Changing a minibinder against a bacterial MpsC domain

The target is a bacterial Na+-translocating membrane potential-generating system MpsC domain-containing protein.

Target sequence: MHDLVYQSNLNEEKYKLTNKQRKQLQHEIKIYVEKYFKSKLGNAADYCKVIIWNDLLVIRAEKLLTQVEKYIIQTQTQTPTGCDRVKEVRMQVAKQHSIDNLTYFEEKLGAKCIHLSYDVNPSEDFWVQVMVFDHVLIDL

Starting minibinder sequence: SEADRREFDQLLERLEILYRTAPPDSEERFEVEMRIYELLKRDSPDPADRREMREAMARARREFEARR

A model of the two together, with the target as the first chain:
């Protein structure tokens, strides 16, 4: 009887983050993602925000465009526009990021990702990724 | 031109690969970026835009050469 209650509490705590752990993981994931983009593009995202909420991990990064991409957007105004062309490039970069880093996110959160989506907005210069996990990460 | 458009398309395909696979200071990435600037400059009717691109190219070359 006592052992069953103890095991139940340990299992529940094992799979859920405290608020302190959540904040620490958000910071660690932020640093990881900034380093990843610096290593690939030469630009660390200065405005990377990471949110762990319920069964979600949300990552938003801004100011990722290279200077040549900015000039493509600025100068190529006829269809397909420079914005369209840069989006095609950046969607492939985002796809590679999702492949490269899936295991990192799963190991960091102790959960399996069951859905992943991302988008890039070149005109506003941001990337966003949403990952859904197989259990609730935090009870907020 | 049509030839320039085809070259621009090929350069963007190569740039996409390089953004995924190469360090930002690689020589090939630098050469692809410089060729893209040249095509954009040649296609631009506005002298101010051409000047900005020449200055961006010069700055990029200085930064690349500073890394050896």

Every structure and outcome here is a computational prediction, judged at the binding interface rather than measured.

We begin with F64Y, and this design comes out ahead of the starting sequence in the prediction. Position 64 lies in the binder's third helix, where neither phenylalanine nor tyrosine keeps up any contact with the target. The contacts therefore don't explain what the added hydroxyl does. We carry F64Y forward into the parent sequence, our best so far, against which each new design is compared.

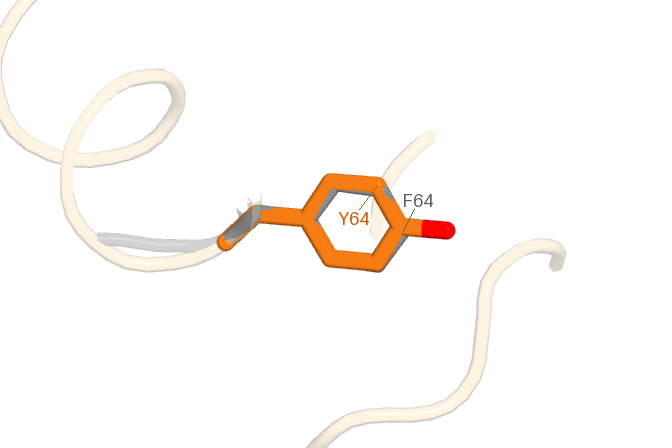
F64Y, with no target residue near enough to draw; close-ups show the old side chain in gray, the new in orange and target residues in blue. Here and below, any dashes link polar atoms that lie close in one sampled model; the description keeps to bonds found in a majority of the models.

Next is F8M, in the first helix, and the prediction puts it behind. The phenylalanine rests against the target's I72, whereas methionine leaves I72 and only grazes the target's Q76 and R85. The binder's E52 gains a hydrogen bond to the target's Y71, but that evidently doesn't compensate. A broad, rigid ring probably covers the isoleucine better than a slim, flexible chain. We keep F8.

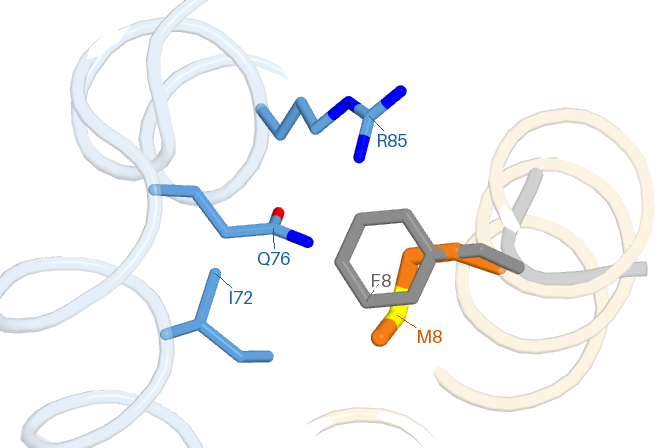
F8M with the target's I72, Q76 and R85.

Further along that helix, E16W comes out behind. Glutamate lies against the target's V89 and Q92; tryptophan keeps Q92 but trades V89 for V93. Nearby, the binder's Y19 loses contact with the target's T66, hydrogen bond included, while the binder's E52 gains a backbone hydrogen bond with the target's Y71. The large ring may be too bulky to sit where glutamate does.

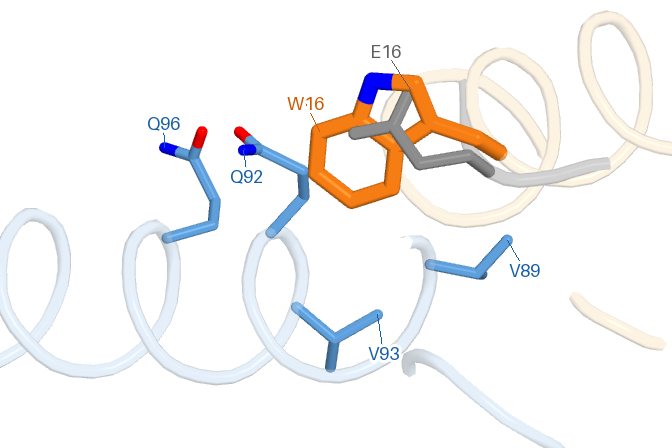
E16W with the target's V89, Q92, V93 and Q96.

One helical turn on, R20N lands behind the parent sequence. Arginine lies along the target's Q92, V93 and Q96 and has a backbone hydrogen bond with its K40. Asparagine retains only V93 and Q96, and the binder's R29 stops resting on the target's L41. A short polar side chain may be a poor substitute for the greasy stem of arginine.

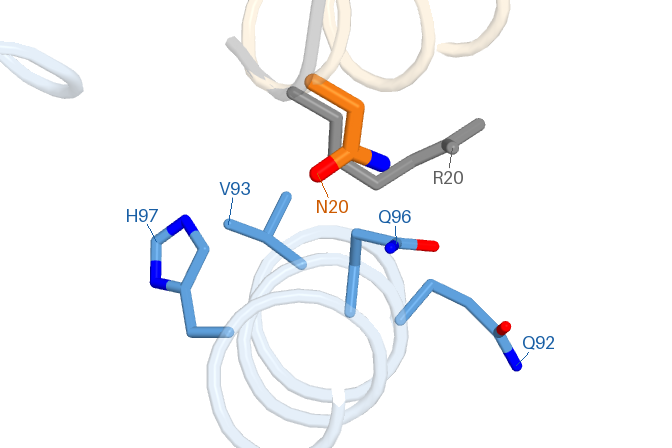
R20N with the target's Q92, V93, Q96 and H97.

At the same position, R20L comes out ahead in the prediction. Leucine keeps the backbone hydrogen bond with the target's K40 and stays against its V93 and Q96. It gives up Q92, and the binder's Y19 lets go of the target's T66, so neither contact looks essential. Notice that leucine and asparagine are similar in size and lie against the same residues, which suggests that nonpolar surface is what suits the target's V93. R20L joins the parent sequence.

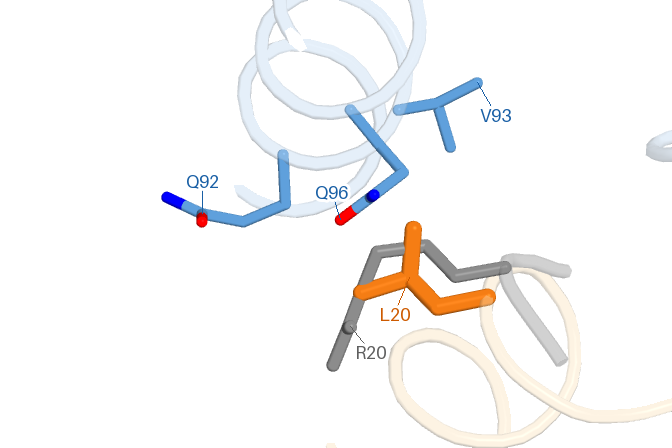
R20L with the target's Q92, V93 and Q96.

Back at position 16, E16D falls behind. Aspartate has the same charge as glutamate and still meets the target's V89 and Q92, and the binder's Y19 even recovers its hydrogen bond to the target's T66. The contacts offer no clear cause, though a side chain shorter by a carbon may cover the valine less well and bring its charge closer to it.

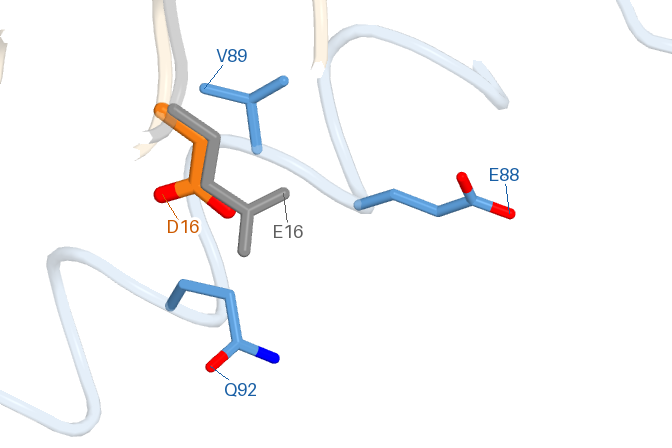
E16D with the target's E88, V89 and Q92.

Now we move to the third helix with D49M, which comes out far ahead. Aspartate only brushes the target's Q74, while methionine settles against Y71, Q74 and T75 on that target helix. Methionine is long, flexible and uncharged, and its sulfur and carbons sit well against aromatic rings. The likely gain is that a marginal position now buries real surface around the target's tyrosine. We carry D49M forward.

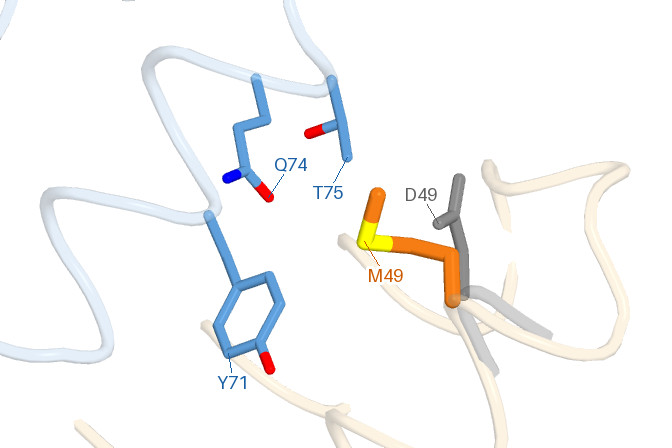
D49M with the target's Y71, Q74 and T75.

With E16Q, the prediction comes out about level. Glutamine lies against the target's V89 and Q92 just as glutamate does, and the binder's F8 picks up a contact with the target's R85. Put this beside aspartate and tryptophan, and position 16 seems to care more about length and shape than about charge. The parent sequence keeps its glutamate.

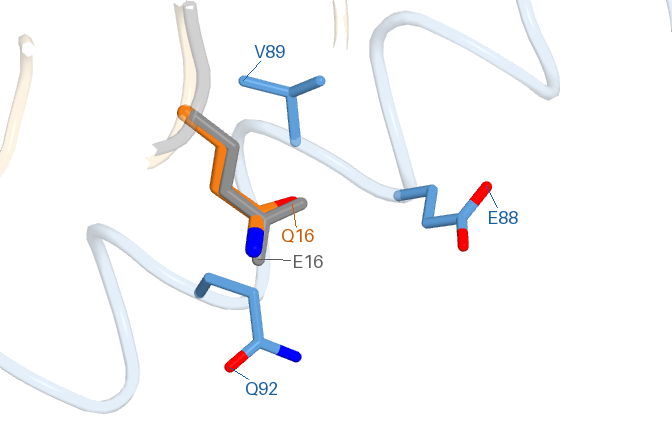
E16Q with the target's E88, V89 and Q92.

In the second helix, R29Q also finishes about even with the parent sequence. Arginine hydrogen bonds to the backbone of the target's K40 and L41 and leans on L41, while glutamine has no lasting contact at all. Why would that cost so little? Perhaps those bonds are exposed enough for water to replace them, but the contacts alone can't tell us. R29 stays.

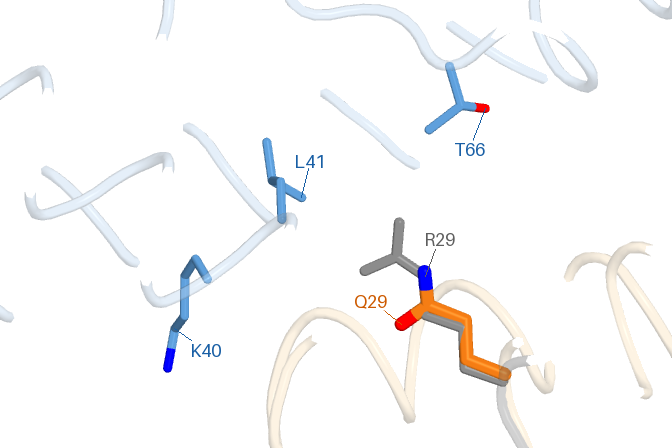
R29Q with the target's K40, L41 and T66.

Returning to the first helix, L12D comes out far behind. Leucine lies against the target's R85, and with aspartate the prediction can no longer place the binder reliably. You might expect an acid to welcome an arginine, but the binder's D9 already supplies that salt bridge. Leucine probably serves the arginine's hydrocarbon stem instead, in a sheltered spot where a charge is costly. Aspartate is also a poor helix former.

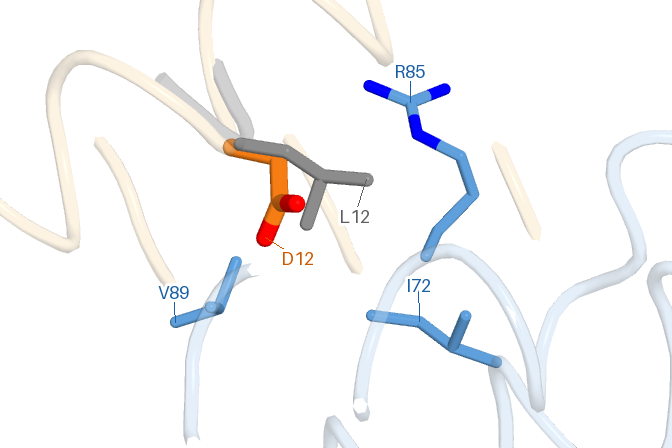
L12D, laid onto the earlier design's pose, with the target's I72, R85 and V89.

Y37D, in the second helix, ends up far behind as well. The tyrosine covers the target's V68 and Y71, and once it becomes aspartate the binder's position is too uncertain for us to read new contacts. Presumably a short, charged side chain leaves that valine and aromatic ring without the nonpolar partner they need.

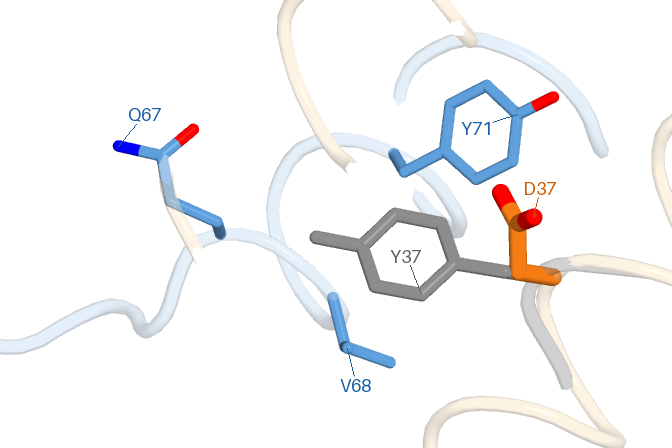
Y37D with the target's Q67, V68 and Y71.

Then comes E52M, in the third helix, and the prediction puts it far behind. In the parent sequence, glutamate both rests on the target's Y71 and hydrogen bonds to it. With methionine the binder adopts a different pose, and residue 52 lies against the target's H115, S117, V130 and V132. Losing the polar link while adding exposed grease may let another surface compete. So what helps at position 49 doesn't transfer to a position just a turn away.

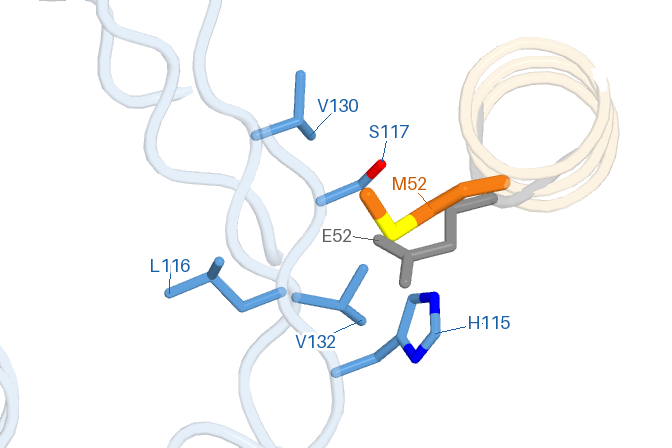
E52M, with the old binder laid onto the new pose, beside the target's H115, L116, S117, V130 and V132.

Near the start of the first helix, R5Q comes out neither ahead nor behind. Arginine just skims the target's P80, and glutamine just skims its R85. Both are polar residues at the fringe of the interface, so there seems little to gain or lose in this swap. We keep R5.

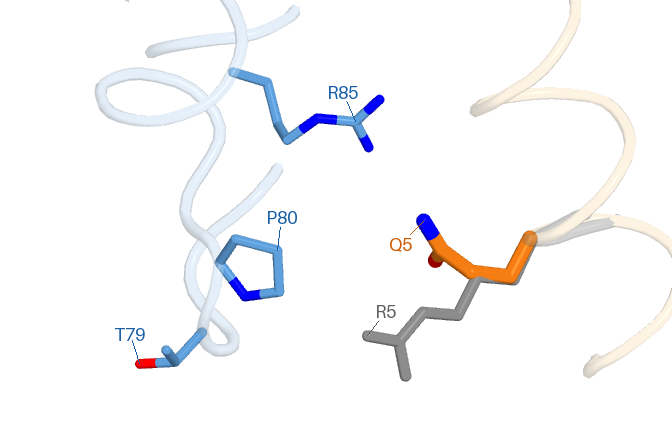
R5Q with the target's T79, P80 and R85.

At position 37 again, Y37R trails the parent sequence in the prediction. Arginine keeps the target's V68 but meets Q67 in place of Y71. The effect spreads: the binder's M49 comes away from the target's Y71 and T75, and its E52 no longer rests on Y71, although its Y19 regains the hydrogen bond to the target's T66. Arginine's long stem may partly stand in for the ring, as aspartate cannot, but the cluster around the target's tyrosine appears to loosen.

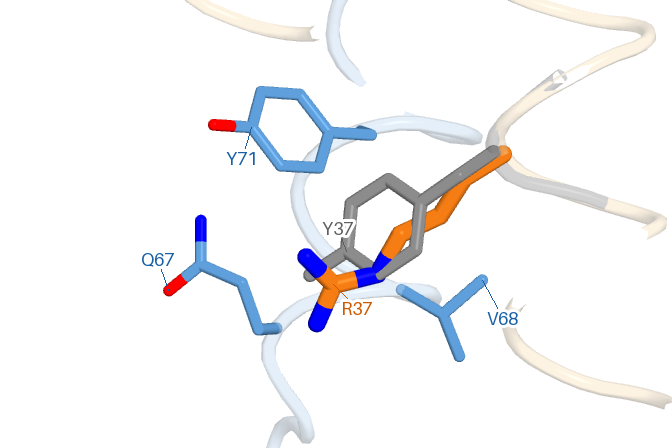
Y37R with the target's Q67, V68 and Y71.

L20A, in the first helix, comes out far behind. Leucine's contacts with the target's K40, V93 and Q96 disappear as the binder takes up another pose, in which alanine only brushes the target's N19. Alanine is nonpolar and good in helices, so size is the likely problem. Position 20 seems to need enough hydrocarbon to reach the target's V93, which leucine provides and a lone methyl does not.

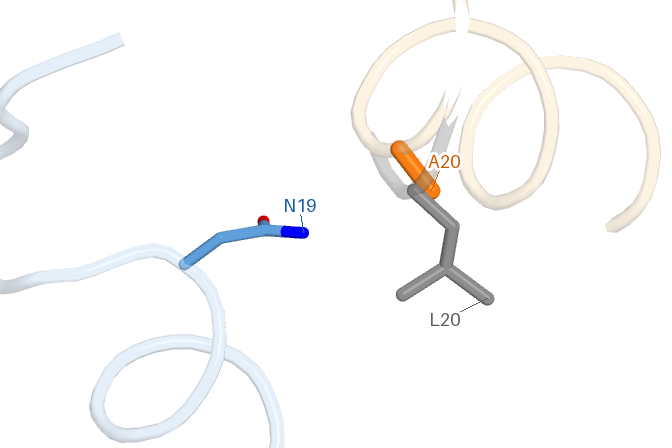
L20A, with the old binder laid onto the new pose, beside the target's N19.

For L40A, in the second helix, the prediction is again far behind. Leucine sits against the target's Y71, I72 and Q76, whereas alanine makes only glancing contact with its T75 and Q76. The binder's M53 takes over from M49 against the target's T75, but that is no rescue. The small side chain probably leaves a hollow over the target's tyrosine and isoleucine.

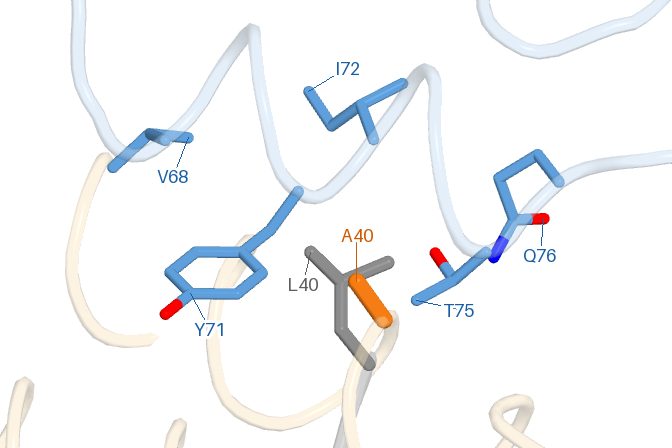
L40A with the target's V68, Y71, I72, T75 and Q76.

Now Y19W, in the first helix, which finishes far behind the parent sequence. Tyrosine nestles among the target's L41, E69, V89 and V93 and hydrogen bonds to E69. Tryptophan yields no trustworthy placement of the binder. The site seems suited to a single ring with a hydroxyl at its tip, though this change can't separate the cost of extra bulk from that of the missing hydroxyl.

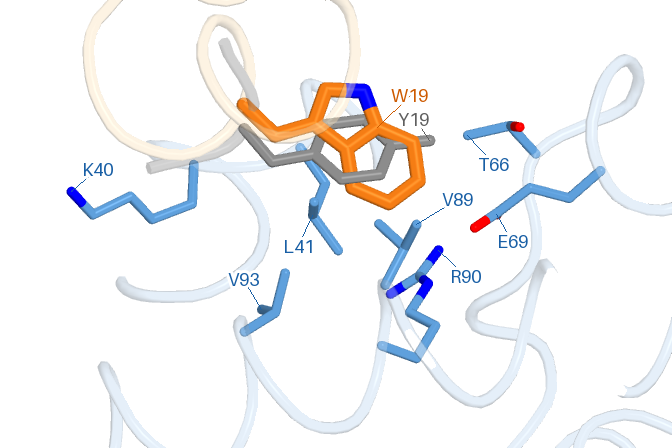
Y19W with the target's K40, L41, T66, E69, V89, R90 and V93.

Back at position 40, L40V comes out behind, though by less than alanine does. Valine holds on to the target's Q76 but misses its Y71 and I72, and the binder's M49 loses the target's Y71 and T75. The order of leucine, then valine, then alanine suggests that reach matters here. Valine's branching close to the backbone also makes it less comfortable in a helix.

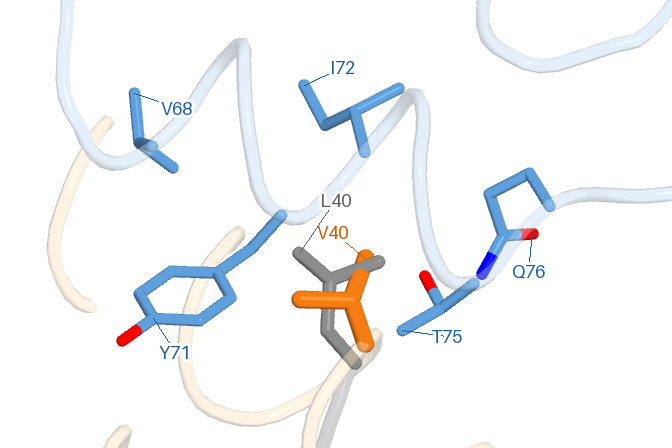
L40V with the target's V68, Y71, I72, T75 and Q76.

With Y37M, the design draws about level in the prediction. Methionine covers the target's V68 and Y71 as tyrosine does. The binder's A56 also comes against the target's Y71, and its Y19 hydrogen bonds to the target's T66. Taken with aspartate and arginine, this suggests that position 37 needs a sizable uncharged side chain, and that a ring is optional. Y37 stays.

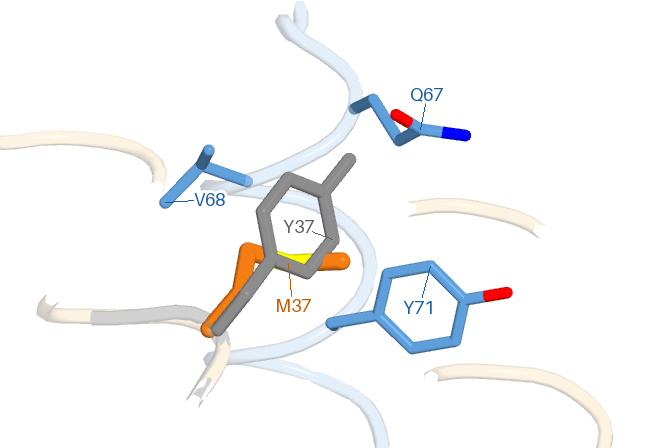
Y37M with the target's Q67, V68 and Y71.

That leaves R20L/D49M/F64Y as the best design overall. It comes out far ahead of the starting sequence, with a confidently predicted interface, and D49M is its largest step.

Final minibinder sequence: SEADRREFDQLLERLEILYLTAPPDSEERFEVEMRIYELLKRDSPDPAMRREMREAMARARREYEARR

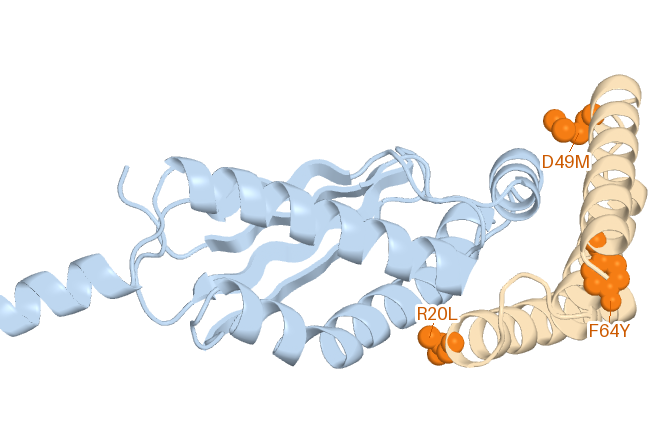
The final complex, with the target in pale blue, the binder in pale orange and the side chains changed by R20L/D49M/F64Y as orange spheres.

So what does this target want from a binder? The predictions favor nonpolar cover over neighboring patches. Around the target's L41, V89 and V93, they favor tyrosine at binder position 19, hydrogen bonded to the target's E69, leucine at 20, and glutamate or glutamine at 16. Around the target's V68, Y71, I72 and T75, they favor phenylalanine at binder position 8, tyrosine or methionine at 37, leucine at 40 and methionine at 49, with the polar E52 kept beside the target's Y71. At the target's R85, they favor the binder's L12 alongside the salt bridge from D9. Binder positions 5 and 29 tolerate glutamine, and tyrosine is preferred at 64 for reasons the contacts don't reveal.

The predictions go against shrinking the binder's leucines at 20 and 40, putting a charge at 12 or 37, shortening 16, forcing tryptophan into 16 or 19, and placing methionine at 8 or 52. What they favor is a side chain long enough to reach the target's nonpolar surface and shaped to fit it.